# Reading an antibody interface with a DUF2577 protein, change by change

The target is a DUF2577 domain-containing protein from Chengkuizengella marina: MKNIDKLAQMFKERENQDYIGVTIGNVISTSPLRISYGQSVILESRHLVISKTFFNSHAEKGDKVMMMPDNKLKKWYVIDTVVSM

The starting binder is an antibody Fv: VH: EVQLQQSGAELVKPGASVKLSCTASGFTLRDYHMHWVKQRPEQGLEWIGRILAEFDVRKYDPKFQGKATITADTSSNAAYLQLSSLTSEDTAVYFCARLGDGLDYWGQGTLVTVSS VL: DIVLTQSPASLAVSLGQRATISCRASESDDYKSASLFHWYQQKPGQPPKLLIYRASNLASGIPTRFSGSGSRTDFTLTINPVEADDVATYYCQQLGKKSDAFGGGTKLEIK

The predicted pose of the binder on its target:
Amino acid sequence: MKNIDKLAQMFKERENQDYIGVTIGNVISTSPLRISYGQSVILESRHLVISKTFFNSHAEKGDKVMMMPDNKLKKWYVIDTVVSM
Amino acid sequence: EVQLQQSGAELVKPGASVKLSCTASGFTLRDYHMHWVKQRPEQGLEWIGRILAEFDVRKYDPKFQGKATITADTSSNAAYLQLSSLTSEDTAVYFCARLGDGLDYWGQGTLVTVSS
Amino acid sequence: DIVLTQSPASLAVSLGQRATISCRASESDDYKSASLFHWYQQKPGQPPKLLIYRASNLASGIPTRFSGSGSRTDFTLTINPVEADDVATYYCQQLGKKSDAFGGGTKLEIK
């Protein structure tokens, strides 16, 4: 009973946090590198960490990328271009 | 205004090394892919490699692996091409160029002459 | 390893006529191959100048008599009508997985 209540409270605290896991960004410029997240966030090269696969892919405006932020939303890790639909 | 200013002509001996510079104005170089291109006298364009300075990543044409080293200094807003173990085949004009929509801005080129 | 073959190596065209320059890649290596092709003009003693980016888009300040087309492995630069100022060497480029290679060039002359 007490342990179940403690566990429920922990889940409630995590529900109040936005977890941005793996998400999709949109390439809006390749050079200079700019990637949008959602409608209003523009990530510039200083906000990014890119994989070698992404660097070699010659991503273009309009491509989608798989990415994830760190816990403080200061760096976004770009994994690769993707095809969605 | 976007400009790429390259260092002056070089006259060097076989076996030496040379380091060429390309200084950007009108844009922040670290955010752009910067390319290097070789052109021997009366010959076509040969791609050497590119760098993305913000991430310190670079890629070379296989022919230039071990010959060319591309670096950048973001505080100087400049990119560099170092050529090692020079031979007469390295006598050429070397261009730097910025990738935007295609290679939209080019430096004026630097002539390297390798002579004994 | 992608090899770009330009043809012809040289071309003589009368003023006011059409010039057509071809660029063929030895292989198609992804779903966006047309988007990775660019065309450049180079006059003697000058650096190259961007004409066409991503196969068909006209670069800033380039006259509309220049156009590009193609897909997959076959790309074309068209100059129509040819003017005296168009005497130059033309290069295609593909941004590829191993190299961002250039074609061998096509020299355009006026007959």

All structures and outcomes here are computational predictions, with no assay behind them. Antibody residues carry H: or L: for the heavy or light chain, and target residues have no prefix. Numbering runs sequentially along each chain.

The heavy chain surrounds the target's helical F55 with H:H33, H:R50, H:L52, H:V57 and H:K59. H:R50 also hydrogen-bonds to the F55 backbone and to H58. The antibody's own H:F55 lies against L33, S45, L48, V49 and I50, while CDR-H1 meets S31, P32 and S45. The light chain covers a more polar stretch comprising S57, H58, E60 and D63.

Each round modifies the incumbent, meaning the best design so far.

## 1. L:Y31R

With L:Y31R, computed binding is about unchanged, and the starting design stays the incumbent. This CDR-L1 tyrosine rests on V83, whereas arginine only grazes V83 and E60. The new positive charge forms no steady salt bridge with E60, and the lost ring contact appears to be worth little.

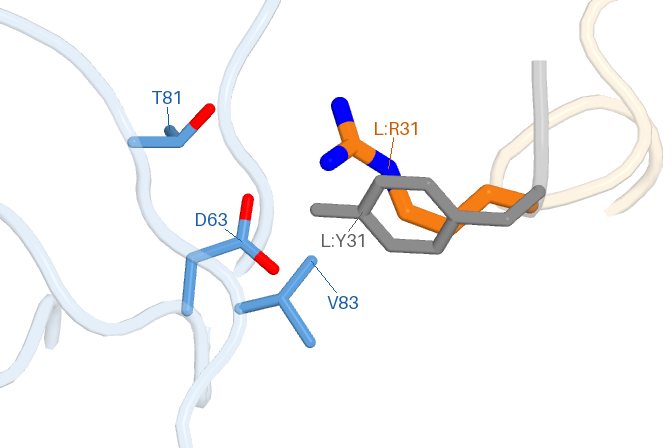
L:Y31R is shown near D63, T81 and V83, with the old side chain gray, the new one orange and target residues blue. Dashes in these pictures mark polar contacts in a single prediction; some don't hold up in repeat predictions, and the text doesn't count them.

## 2. L:R54N

L:R54N is predicted to be tolerated, without a gain, and is not kept. Neither residue at this CDR-L2 position makes a lasting target contact. Elsewhere, L:K32 loses its salt bridge to D63, while L:S33 gains a hydrogen bond to E60 and L:L36 meets H58. These shifts may offset one another.

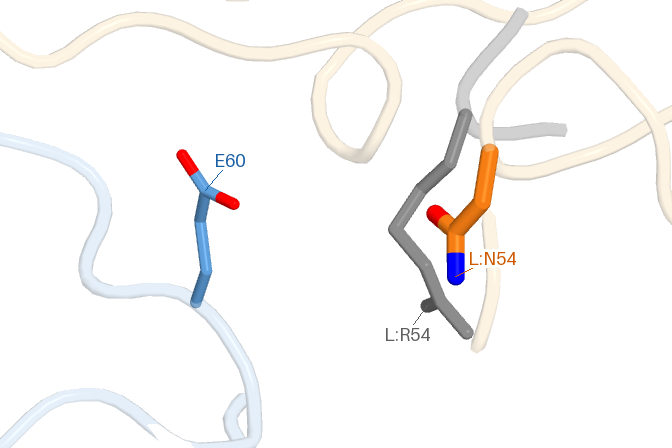
L:R54N is shown with the target's E60.

## 3. H:Y32N/H:F55G

The pair H:Y32N/H:F55G ranks far lower than the incumbent. H:Y32 in CDR-H1 normally lies against S31 and P32, and H:F55 in CDR-H2 covers the largely hydrophobic patch around L33, L48 and I50. The variant cannot be placed reliably on the target. Glycine would presumably leave that patch uncovered, but with both rings removed together, neither can take the blame alone.

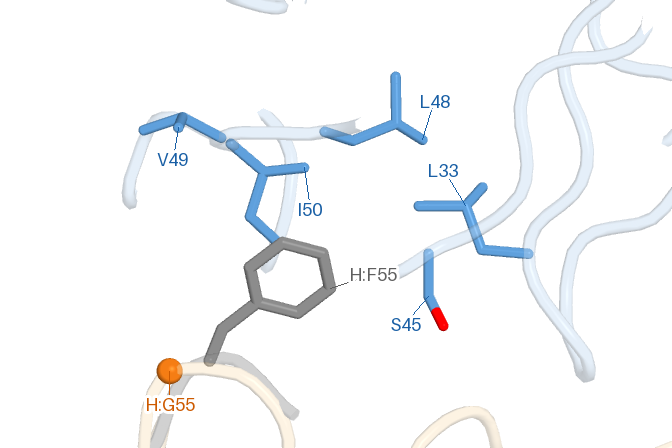
H:F55G is laid onto the incumbent's pose beside L33, S45, L48, V49 and I50.

## 4. H:G100H/L:K32Y

Computed binding goes down sharply with H:G100H/L:K32Y. In the incumbent, H:G100 of CDR-H3 skims T30 and S31, while L:K32 of CDR-L1 hydrogen-bonds to the S57 backbone, touches E60 and forms a salt bridge with D63. No dependable pose emerges for the variant. Histidine may crowd a space suited to glycine, and tyrosine gives up a charge that complements the acidic loop.

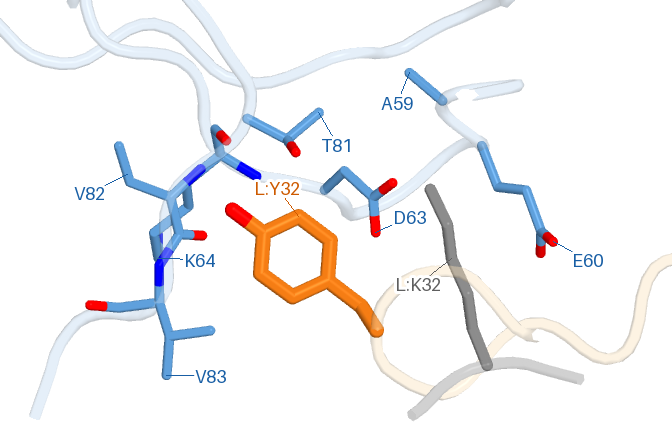
L:K32Y is overlaid on the incumbent's pose near target residues including E60, D63 and V83.

## 5. H:R50W/H:R58K

H:R50W/H:R58K, both in CDR-H2, is predicted to be severely damaging. H:R50 lies against F55 and H58 and hydrogen-bonds to both, whereas H:R58 hardly reaches F55. The new binding geometry is uncertain. Tryptophan is the likelier culprit, since its rigid ring cannot copy arginine's spread of hydrogen-bond donors, but the pair does not isolate it.

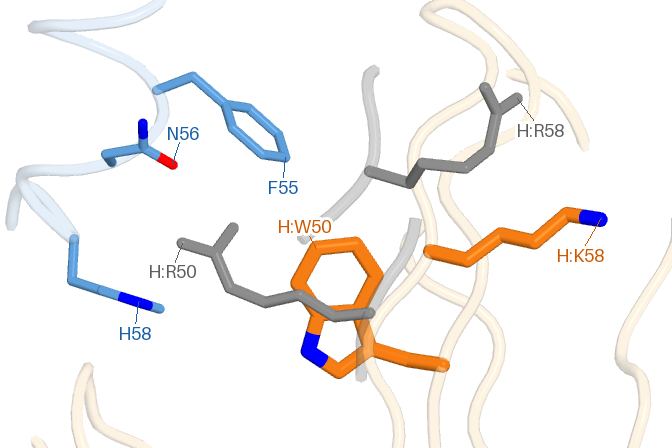
H:R50W/H:R58K is shown with the target's F55, N56 and H58.

## 6. H:F55Y

On its own, H:F55Y underperforms in silico. The original ring sits against L33, S45, L48, V49 and I50, and the tyrosine variant has no trustworthy placement. Only a hydroxyl has been added, which suggests that this patch has little room to spare or cannot satisfy a buried polar group. Even a conservative change can carry a cost.

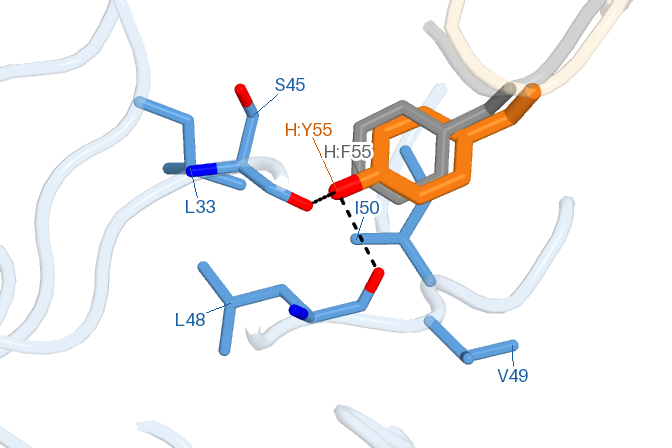
H:F55Y is shown beside L33, S45, L48, V49 and I50.

## 7. H:E54A

H:E54A is predicted to boost binding, and the variant becomes the incumbent. This CDR-H2 glutamate rests against S45, which alanine only brushes. Across the interface, L:K97 gains contact with S57, and L:K32 loses its hydrogen bond to the S57 backbone.

The contacts alone do not explain the gain. One possibility is that glutamate pays to shed water at the interface without earning a salt bridge in return, a cost alanine avoids.

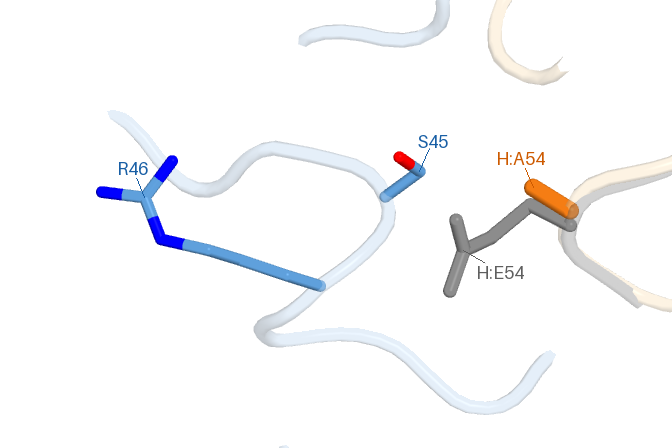
H:E54A is shown with the target's S45 and R46.

## 8. L:K97S/L:S99P

L:K97S/L:S99P ranks about level with the new incumbent and is not carried forward. Within CDR-L3, L:S97 touches S57 as the lysine did, and neither L:S99 nor its proline replacement steadily engages the target. H:R50 and L:D100 lose hydrogen bonds to H58, while new ones reach the target backbone from H:K59 (at N56) and L:K32 (at S57 and H58). The polar network seems able to rearrange at little net cost.

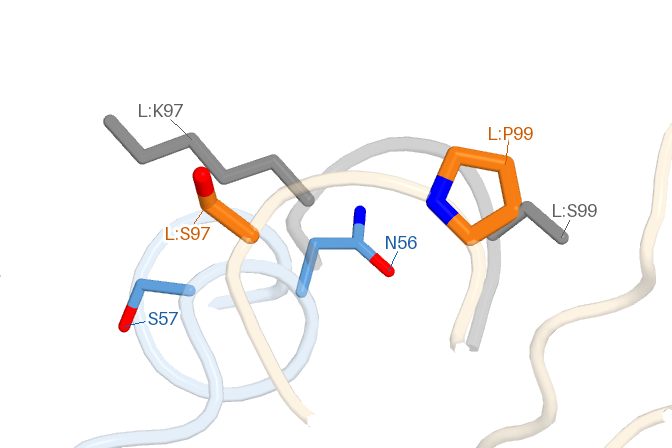
L:K97S/L:S99P is shown near N56 and S57.

## 9. H:Y32N/H:F55D

H:Y32N/H:F55D is predicted to diminish binding greatly. It removes the rings that meet S31 and P32 and the patch around L48, leaving no reliable model of the complex. Charged aspartate should be a poor partner for leucine and isoleucine. However, this round shares H:Y32N with round 3, so that change could contribute to both losses.

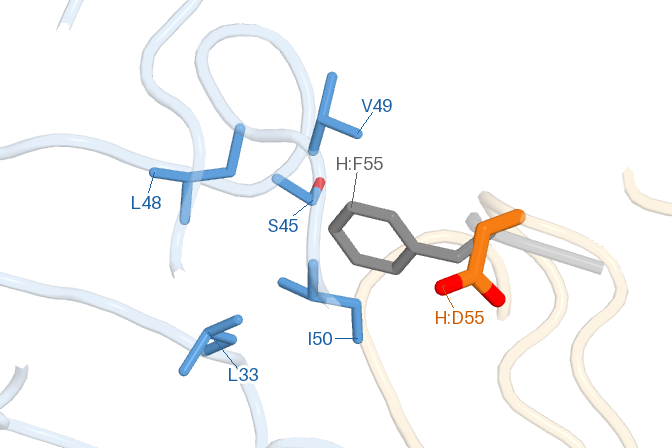
H:F55D is laid onto the incumbent's pose beside L33, S45, L48, V49 and I50.

## 10. H:R50L/H:K59A

With H:R50L/H:K59A, the design ranks far lower. Both original CDR-H2 side chains flank the target's F55, and where their replacements would sit is unresolved. Leucine's side chain cannot supply arginine's hydrogen bonds, and alanine lacks lysine's reach, so polar and nonpolar contacts probably suffer together.

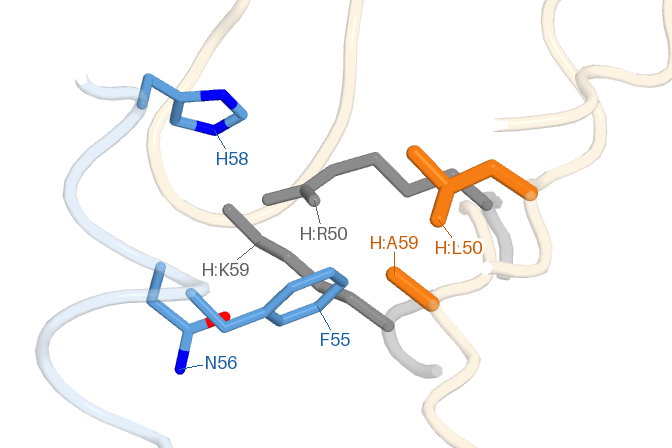
H:R50L/H:K59A is shown with the target's F55, N56 and H58.

## 11. H:R50I/L:K32Y

H:R50I/L:K32Y underperforms by a wide margin in silico. In this incumbent, L:K32 only skirts G62 and D63, while H:R50 retains its full engagement with F55 and H58. The variant's pose is too uncertain to read. Losing arginine looks costlier, although L:K32Y also features in the steep drop of round 4 and cannot be cleared.

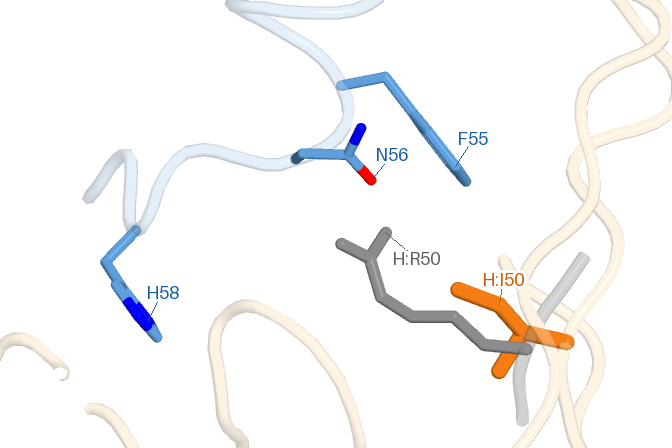
H:R50I is shown beside the target's F55, N56 and H58.

## 12. H:R50K/L:A34D

Computed binding goes down with H:R50K/L:A34D. Lysine still lies against F55 but loses arginine's hydrogen bonds and its contact with H58. Neither L:A34 nor L:D34 in CDR-L1 holds a steady contact. Elsewhere, the L:G96 backbone gains a hydrogen bond to H58, while packing of L:K97 on S57 and L:D100 on H58 disappears.

The loss is milder than in the earlier rounds that replace H:R50. A long, positive side chain may do part of the job, with arginine's flat guanidinium group needed for the rest, though the differing partner changes cloud the comparison.

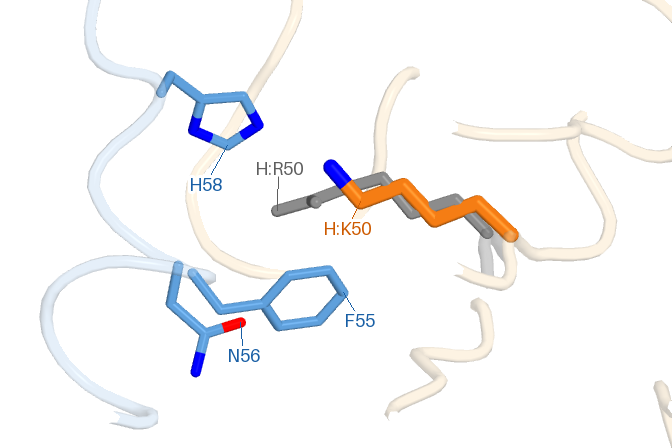
H:R50K is shown with the target's F55, N56 and H58.

## 13. H:H33N/L:G96S

H:H33N/L:G96S ranks far higher, and both changes join H:E54A in the incumbent. H:H33 in CDR-H1 touches F55 and hydrogen-bonds through its backbone to S31, whereas asparagine merely grazes F55. In CDR-L3, serine brushes N56 and H58 much as glycine did.

Other contacts shift as well. H:D31 replaces H:Y32 against P32, H:K59 meets N56, L:K32 regains its hydrogen bond to the S57 backbone, and H:L99 loses its hold on S31. Nothing here clearly accounts for so large a gain. The smaller asparagine may let the loops settle better, or serine may steady CDR-L3, but the credit belongs to the pair.

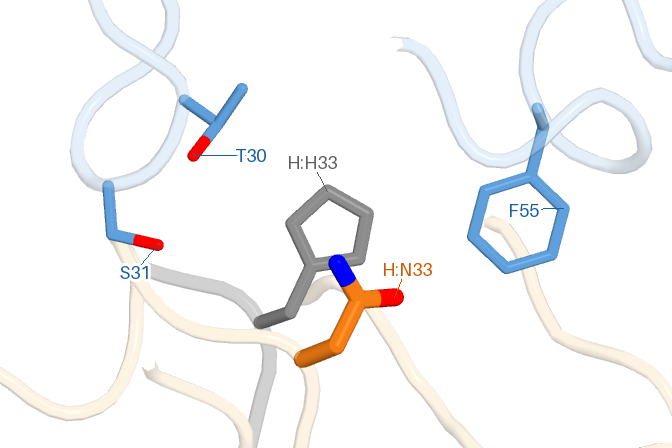
H:H33N is shown near the target's T30, S31 and F55.

## 14. H:R50Y/H:F55L

Against the updated incumbent, H:R50Y/H:F55L is predicted to be highly damaging. It alters both the arginine bonded to F55 and H58 and the ring lying on L33, S45, L48 and I50, and no convincing pose results. Leucine is hydrophobic but may cover the patch less fully than phenylalanine, while tyrosine is unlikely to reproduce arginine's hydrogen bonding.

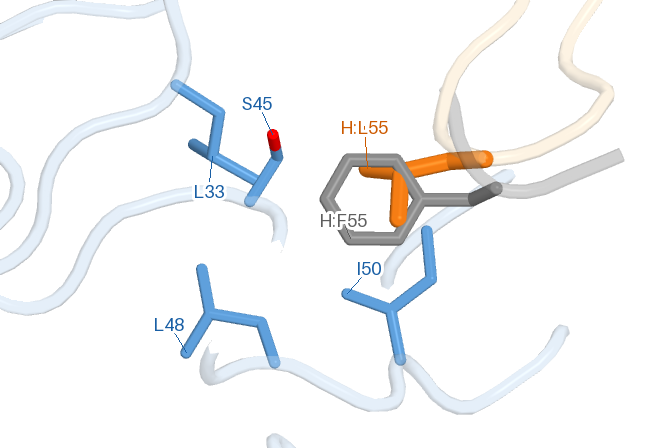
H:F55L is shown beside L33, S45, L48 and I50.

## 15. H:L52I/H:L99F

H:L52I/H:L99F sends computed binding steeply down. H:L52 in CDR-H2 presses against the target's F55, and H:L99 in CDR-H3 lightly touches S31 and H58. The variant's contacts cannot be assigned with confidence. Both changes preserve hydrophobicity, so shape is the likely problem: isoleucine branches closer to the backbone, and phenylalanine needs more room.

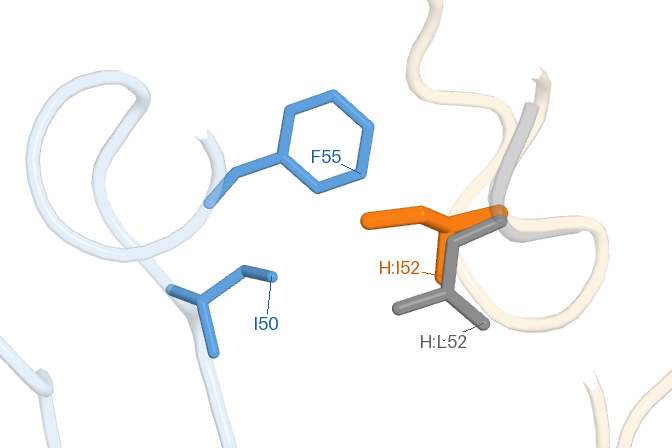
H:L52I is overlaid on the incumbent's pose with the target's I50 and F55.

## 16. L:Y31L

L:Y31L is predicted to be tolerated, with no clear advantage, so the incumbent stays. Tyrosine and leucine each make only glancing contact with V83. Together with round 1, this suggests a peripheral position where aromatic, aliphatic and positive side chains serve about equally well.

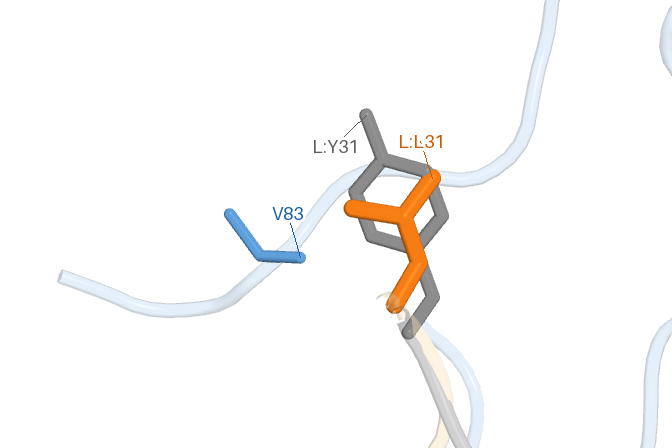
L:Y31L is shown with the target's V83.

## 17. H:R50E/L:S35D

The design carrying H:R50E/L:S35D ranks far lower and is set aside. Glutamate scarcely reaches F55 and H58 and makes none of arginine's hydrogen bonds. In CDR-L1, the hydrogen bond from L:S35 to E60 gives way to an aspartate lying against that same negative residue.

CDR-H1 picks up hydrogen bonds to S45 and S31, and H:Y32 takes over P32 from H:D31, while H:K59 releases N56 and L:K32 releases S57. Lost bonding at H:R50 and charge repulsion at E60 are both plausible causes of the drop.

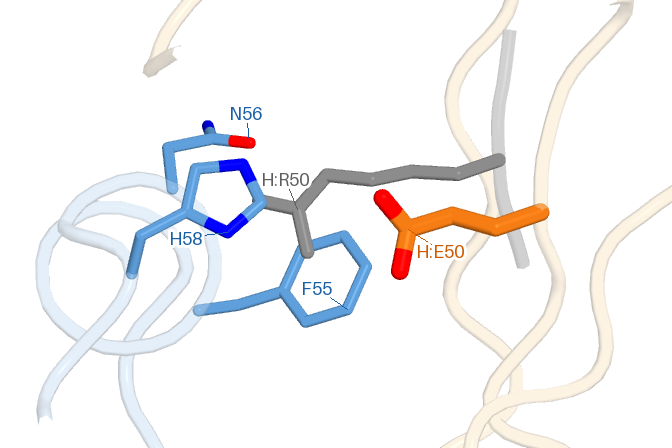
H:R50E is shown with the target's F55, N56 and H58.

## The resulting design

The best design overall carries H:H33N/H:E54A/L:G96S: VH: EVQLQQSGAELVKPGASVKLSCTASGFTLRDYNMHWVKQRPEQGLEWIGRILAAFDVRKYDPKFQGKATITADTSSNAAYLQLSSLTSEDTAVYFCARLGDGLDYWGQGTLVTVSS VL: DIVLTQSPASLAVSLGQRATISCRASESDDYKSASLFHWYQQKPGQPPKLLIYRASNLASGIPTRFSGSGSRTDFTLTINPVEADDVATYYCQQLSKKSDAFGGGTKLEIK

It ranks far higher than the starting antibody, and its interface is modelled with confidence. The residues introduced touch the target only lightly in the rounds where they appear, so their benefit is probably indirect.

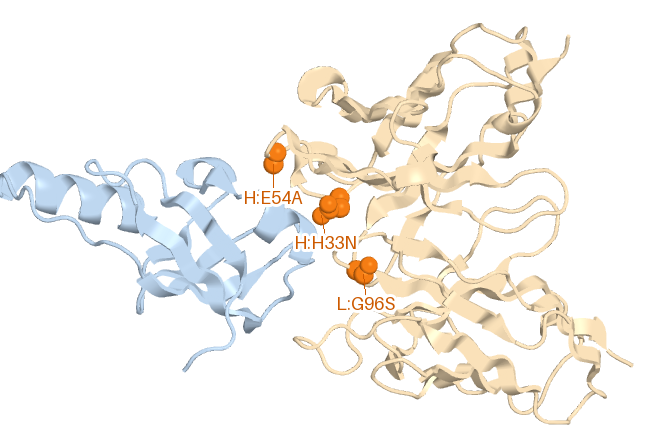
The whole final complex is shown with the target pale blue, the binder pale orange and the side chains that differ from the start as orange spheres.

## What this target wants from a binder

The predictions favor an interface built around CDR-H2. Phenylalanine at H:F55 covers L33, S45, L48 and I50, and even tyrosine there lowers computed binding. Arginine at H:R50 combines packing with hydrogen bonds to the target's F55 and H58. Every design replacing it ranks lower, although each also carries another change. The aliphatic H:L52 and H:V57 complete the surface against F55, and H:D31 and H:Y32 meet P32 and S31.

On the light chain, the favored design offers hydrogen-bond donors and positive charge to the acidic loop, with L:S35 at E60 and L:K32 at D63. Around H58 it places the nonpolar L:L36 and L:L95 and a hydrogen bond from L:D100. The predictions also prefer a small, neutral H:A54 over glutamate, and H:N33 together with L:S96. L:Y31, L:R54, L:K97 and L:S99 tolerate the changes tried.

The models argue against removing the H:F55 ring or making it polar, and against replacing H:R50. On the weaker evidence of paired changes, they also discourage an acid facing E60, asparagine at H:Y32, tyrosine at L:K32, altered branching at H:L52, and extra bulk at H:L99 or H:G100.